Designing a nanobody against a Burkholderiales metal transporter

This site on a metal transporter from Burkholderiales poses a problem of mixed chemistry. Its strands and loops place greasy methionines, valines and prolines beside charged lysines and aspartates, so a binder has to cover nonpolar surface without leaving polar groups buried and unpartnered. None of these binders has been made or tested, and all structures and binding effects are computed.

Target sequence: MKVLHSLAFALIAASAAGAQAQTSKDGMSSMQPPAAGQPAAVMMTDAVVQKIDTANGVIVLKHGDIPNLAMPPMTMGFDVADKKMLDSVKPGDKVRFHVEVVKGKPTVMHLEPAR

Starting nanobody: QVQLVESGGGMVQPGGSLRLSCAASGFTFSDDPMSWVRRAPGKGPEWVSTIEPSGDSTSYADSVKGRFTISRDNAKNTLYLQMNSLKPEDTALYYCARIRIDPGPGGGSHWGQGTQVTVSS

Predicted starting complex, target first:
Amino acid sequence: MKVLHSLAFALIAASAAGAQAQTSKDGMSSMQPPAAGQPAAVMMTDAVVQKIDTANGVIVLKHGDIPNLAMPPMTMGFDVADKKMLDSVKPGDKVRFHVEVVKGKPTVMHLEPAR
Amino acid sequence: QVQLVESGGGMVQPGGSLRLSCAASGFTFSDDPMSWVRRAPGKGPEWVSTIEPSGDSTSYADSVKGRFTISRDNAKNTLYLQMNSLKPEDTALYYCARIRIDPGPGGGSHWGQGTQVTVSS
């Protein structure tokens, strides 16, 4: 988790070192020099699936740091926003997920296989 | 139905102390880890502390270590947070949280409605 935060802060340091390069080519890219690529707005967390309860729409994850909750690695059960998310995962799978708190329930809003 | 009702919040001066309580019902309290989570104005949720079912093992966010103490009374189905040496940055809505590690009826993990803590001179 710190690596992802460090990466973002490293972009700041790199920009200080390379401010000249725009983009040195004439204004061709100056009208569209990208901001340092827009990261996905959604924070993702790595986890290993421990248990799945399809009937109740619950997934138990052994997860890493959850940046948007400042939560350390632990194992906990989450509701899922859409039970169809559970159709393609099984215990032991490595996944990435995004969690939000919905009406007092930490809820998996996005779930994908780890790359 | 799972209910988590927090209490004990209020206004205190910097350096002061508060003790939060959370009354739990609708599940077997002694089976589950419990946590405190807080949300400061304009910020997202921040985990504060977790206590294991027996009460023998606890963990804390770095920002509160040495100042806050989590505890539980399994006979009374109550979770506590003793907060000492309070700072303005501790101002937040504090939520009691049930951590589910064995799924079953009632869904996943739950948070209560919260109790407000305001640290200001």

Numbering runs sequentially along each chain and follows no antibody scheme. Each trial makes one substitution in the parent sequence, meaning the best design so far, and is compared with it.

Trial 1. P to H at position 103, in CDR3, is predicted to bind far more weakly. The proline rests against target K51, D53, V58 and V60, whereas the histidine variant has no reliable bound structure. A larger, polar ring probably fits this partly greasy spot poorly, and proline stays.

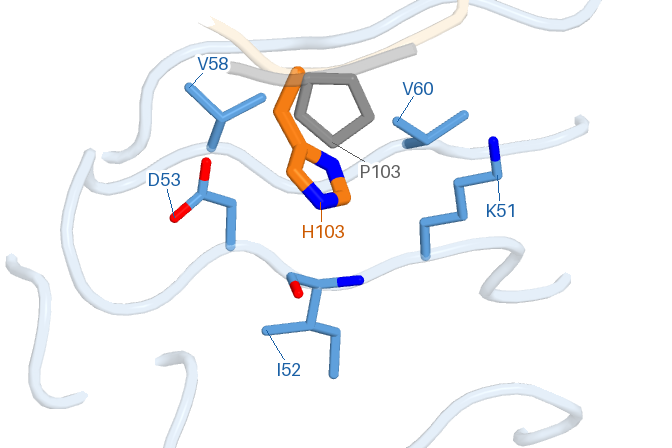
P to H at position 103, with the old side chain gray, the new one orange, and target K51, D53, V58 and V60 blue. These views use one predicted model apiece and draw its polar contacts as dashes; a bond that most other predictions lack is treated as absent in the text.

Trial 2. With I to Y at position 101, in CDR3, predicted affinity decreases. Isoleucine lies against target T75 and hydrogen bonds through its backbone to K51. Tyrosine only grazes those residues and V60, while binder W47 loses contact with target M71. The aromatic ring seems harder to seat, so isoleucine is retained.

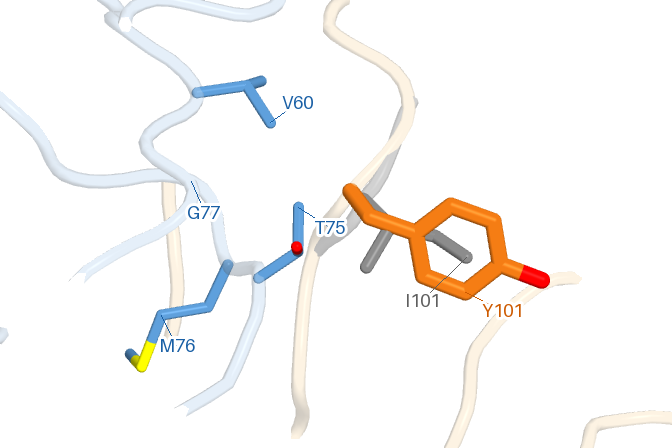
I to Y at position 101, with target V60, T75, M76 and G77.

Trial 3. P to G at position 105, in CDR3, is predicted to bind much worse and is dropped. Proline merely brushes target N56, so lost contact hardly explains why the variant cannot be placed with confidence. Proline may instead hold the loop in a shape that flexible glycine cannot maintain.

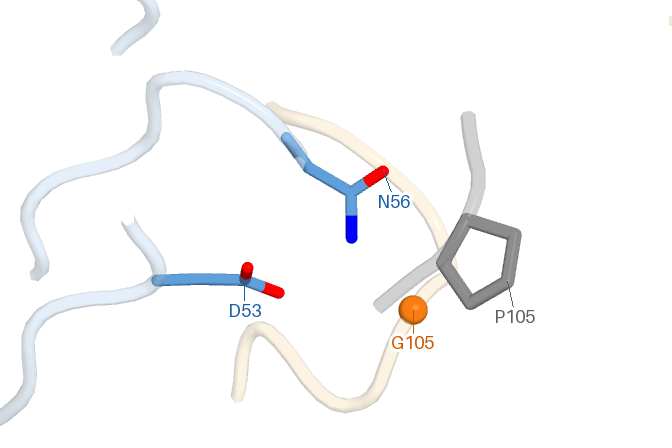
P to G at position 105, overlaid on the parent pose near target D53 and N56.

Trial 4. R to A at position 100, in CDR3, increases predicted affinity. Both residues form a backbone hydrogen bond with the backbone of target G77. Binder S109 gains contact with target M76, although binder E46 leaves target A70 and binder W47 loses its backbone bond to target L69. Trimming a long, charged side chain with no evident partner may let the loop settle. Alanine enters the parent sequence.

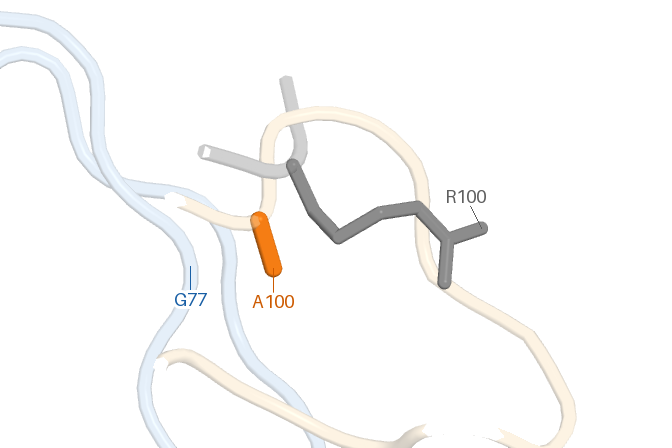
R to A at position 100, beside target G77.

Trial 5. After P to R at position 103, predicted affinity decreases sharply. Proline's fit against target K51, D53, V58 and V60 gives way to an uncertain binding mode. Arginine could in principle pair with D53, but its length and the nearby positive K51 probably count against it. The parent sequence stands.

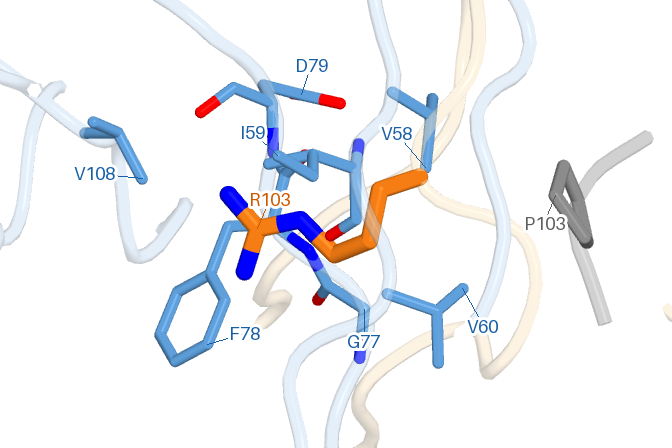
P to R at position 103, overlaid on the parent pose near target V58, V60, F78 and D79.

Trial 6. P to V at position 103 is predicted to bind more tightly. Valine keeps contact with target K51, D53 and V58 and exchanges V60 for I52. The binder's E46 and W47 contacts lost in trial 4 return, and its D102 now packs against target K51, though its G104 loses a hydrogen bond to target N56. A compact nonpolar side chain appears to suit this patch, and valine is carried forward.

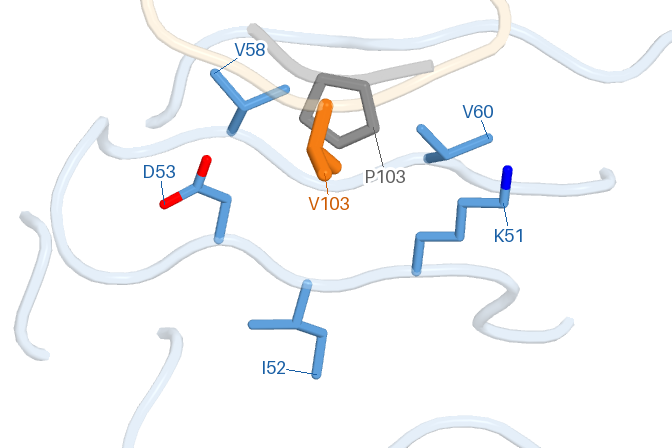
P to V at position 103, with target K51, I52, D53, V58 and V60.

Trial 7. G to R at position 108, in CDR3, causes a large decrease in predicted affinity. Glycine's backbone hydrogen bonds to target D79, while arginine yields no dependable complex despite its complementary charge. This close approach may require glycine's small size or backbone freedom, and glycine remains.

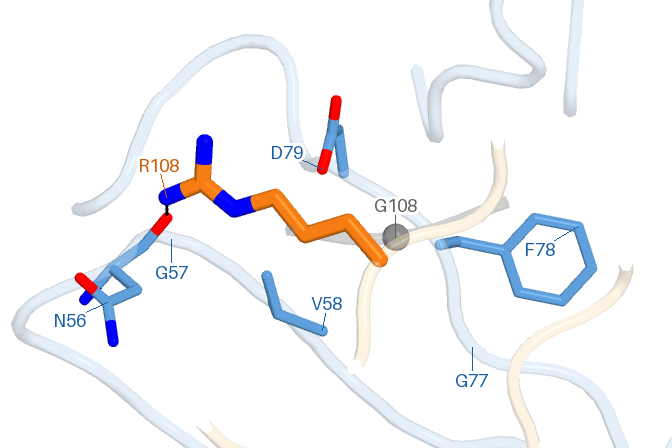
G to R at position 108, with target N56, V58, F78 and D79.

Trial 8. H to Q at position 110, in CDR3, is predicted to bind better. Histidine simply leans on target K105, but glutamine hydrogen bonds to it. A flexible, neutral amide is a good partner for lysine, which plausibly outweighs the loss of contact between binder E46 and target A70. Glutamine joins the parent sequence.

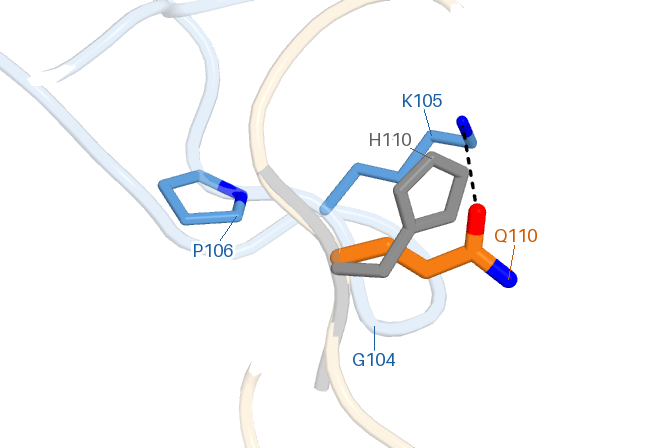
H to Q at position 110, with target G104, K105 and P106.

Trial 9. With G to Y at position 107, in CDR3, the nanobody is predicted to bind far worse. Glycine only skims target V58 and D79, and the tyrosine variant finds no convincing placement. The ring may crowd the interface or distort the loop, so the substitution is discarded.

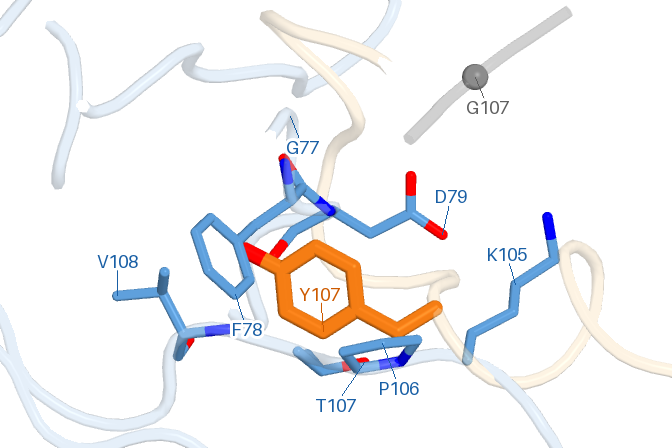
G to Y at position 107, overlaid on the parent pose near target F78, D79, K105 and P106.

Trial 10. I to E at position 99, in CDR3, decreases predicted affinity. Glutamate still touches target M76, as isoleucine does, but binder S109 loses its own M76 contact while binder W47 picks up target M74. Putting a carboxylate against methionine probably costs hydration without supplying a charged partner. Isoleucine stays.

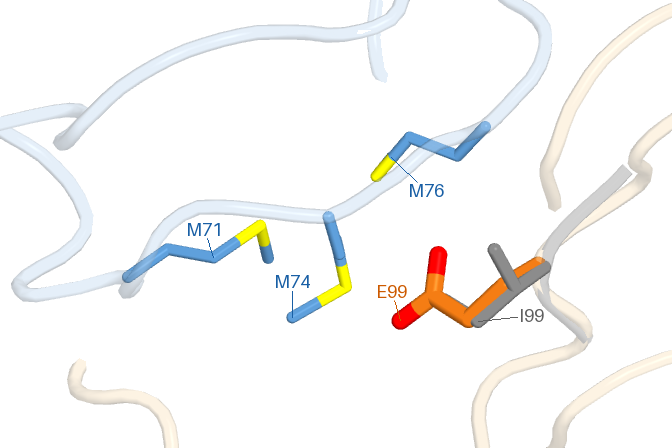
I to E at position 99, with the parent overlaid on the new pose near target M71, M74 and M76.

Trial 11. S to N at position 109, in CDR3, is predicted to bind much more weakly. Serine nestles against target M76 and P106, and both its backbone and its hydroxyl hydrogen bond to the backbone of target G77. Asparagine leaves the complex poorly defined, perhaps because its amide needs more room. Serine is kept.

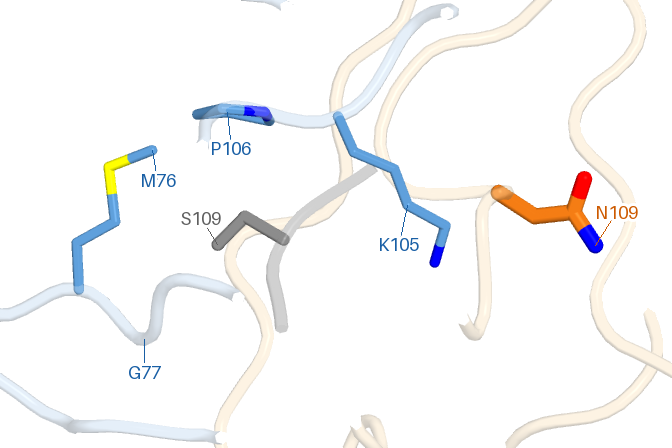
S to N at position 109, overlaid on the parent pose near target M76, G77 and P106.

Trial 12. For V to Y at position 103, predicted affinity decreases, and valine remains. In the current parent sequence valine contacts target K51 and D53, of which tyrosine keeps only D53. Binder G104 loses a backbone hydrogen bond to target D53, while binder G108 gains one to target K105. The bulky ring appears to shift the loop.

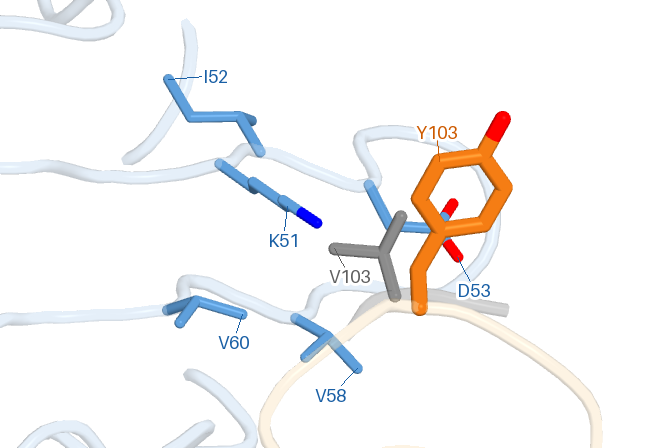
V to Y at position 103, with target K51, D53, V58 and V60.

Trial 13. S to M at position 109 greatly decreases predicted affinity and is set aside. Methionine matches the nonpolar character of target M76 and P106, yet no trustworthy bound structure emerges. It adds bulk and removes the hydroxyl that bonds to target G77, and either could be responsible.

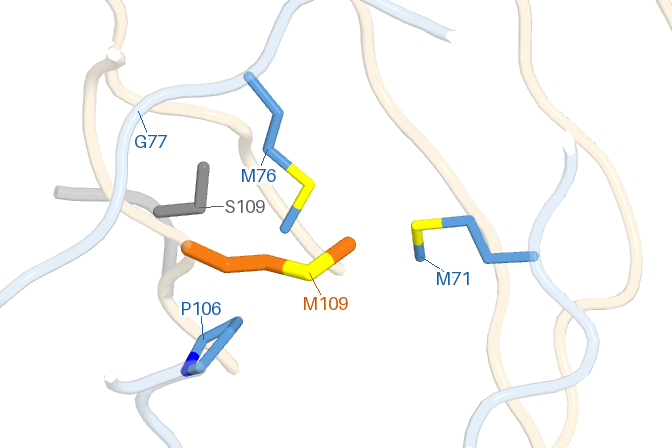
S to M at position 109, overlaid on the parent pose near target M71, M76, G77 and P106.

Trial 14. I to W at position 99 is predicted to bind far worse. Tryptophan reaches target M71 and M74 as well as M76. However, binder W47 loses its backbone bond to target L69 and its contact with M71, and binder S109 comes off target M76. The indole seems to gain surface by displacing its neighbours, and it is not adopted.

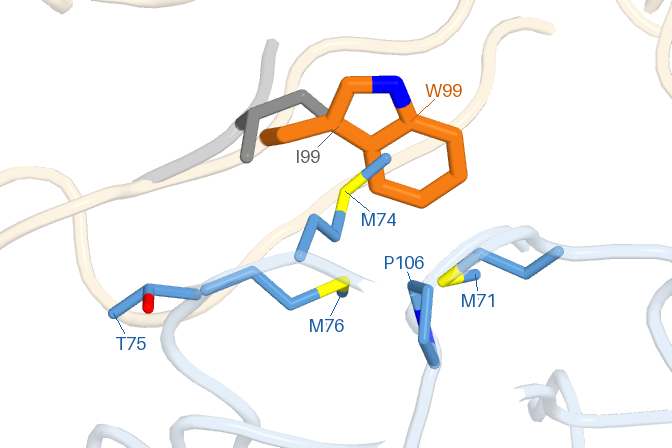
I to W at position 99, with target M71, M74 and M76.

Trial 15. With A to D at position 100, predicted affinity decreases steeply. Alanine pairs its backbone with target G77, whereas the aspartate variant has no well-defined position on the target. Since alanine also outperforms arginine, a small uncharged residue may best support this pairing. The parent sequence is unchanged.

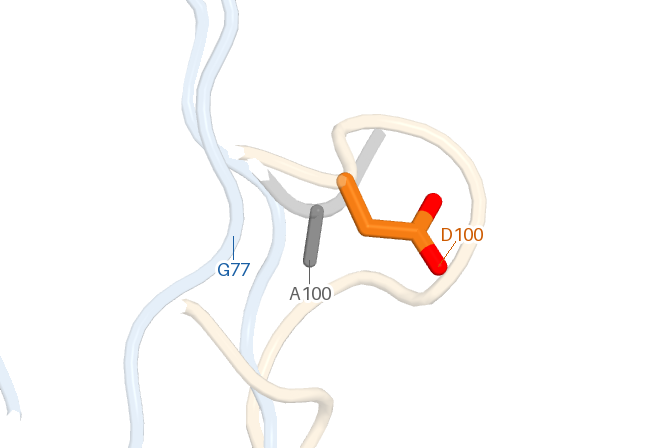
A to D at position 100, overlaid on the parent pose beside target G77.

Trial 16. S to D at position 109 is predicted to bind much worse, so serine stays. No reliable arrangement replaces its contacts with target M76, G77 and P106. Amide, nonpolar and acidic replacements all fare badly, suggesting that serine's small size and hydroxyl matter more than general polarity.

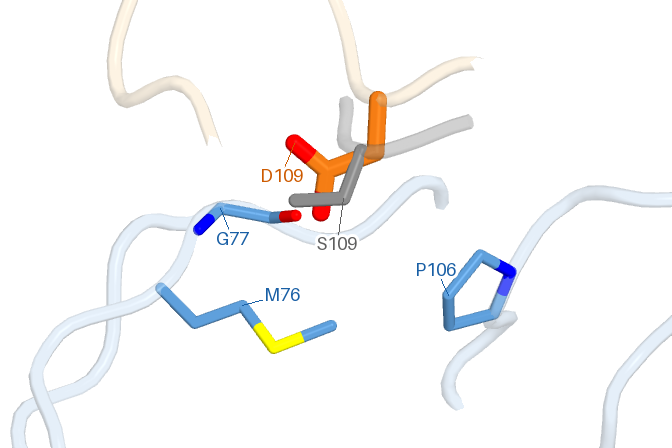
S to D at position 109, overlaid on the parent pose near target M76, G77 and P106.

Trial 17. D to M at position 102, in CDR3, is predicted to bind more weakly. Aspartate lies against target K51 and forms a salt bridge with it, while methionine scarcely reaches it. Binder I101 gains a backbone hydrogen bond to that lysine, apparently too little to replace the charge pair. Aspartate is retained.

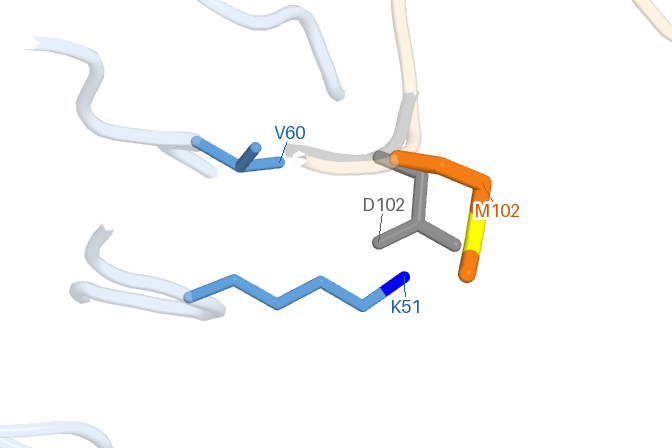
D to M at position 102, with target K51 and V60.

Trial 18. T to L at position 50, in CDR2, leaves predicted affinity about the same. Threonine makes only glancing contact with target M74, and leucine has no consistent target contact. The position appears peripheral, and the parent sequence keeps threonine.

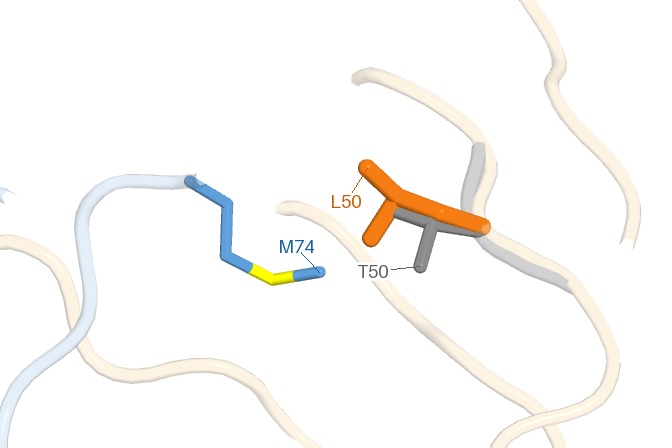
T to L at position 50, near target M74.

The best design combines R to A at position 100, P to V at position 103 and H to Q at position 110. It is predicted to bind far better than the starting nanobody, with a confidently modelled interface.

Final sequence: QVQLVESGGGMVQPGGSLRLSCAASGFTFSDDPMSWVRRAPGKGPEWVSTIEPSGDSTSYADSVKGRFTISRDNAKNTLYLQMNSLKPEDTALYYCARIAIDVGPGGGSQWGQGTQVTVSS

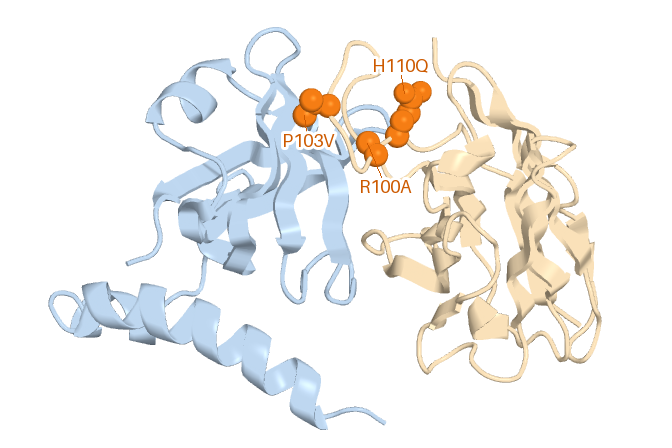
The final complex, with the target pale blue, the binder pale orange and the side chains that differ from the start as orange spheres.

The predictions favor a binder whose CDR3 backbone lies close against the target. Binder A100 and S109 hydrogen bond to target G77, binder G104 to target D53 and N56, and binder G108 to target D79. The framework also contributes, although no trial varies it: binder P45 and W47 cover the target loop around L69, M71 and P72, and binder W111 rests on target V101, G104 and P106.

Among the binder's side chains, the predictions favor isoleucine at 99 against target M76, isoleucine at 101, and a compact nonpolar valine at 103. Position 100 does best small and neutral, and 109 with serine's short hydroxyl. The target's lysines are best met by polar partners, an aspartate at binder 102 for K51 and a glutamine at binder 110 for K105.

They disfavor charge at binder positions 99 and 100, large side chains at 103 and 107 through 109, aromatic replacements for the isoleucines, and glycine in place of P105. On this surface, added bulk is generally predicted to weaken binding, even when the new side chain reaches more of the target.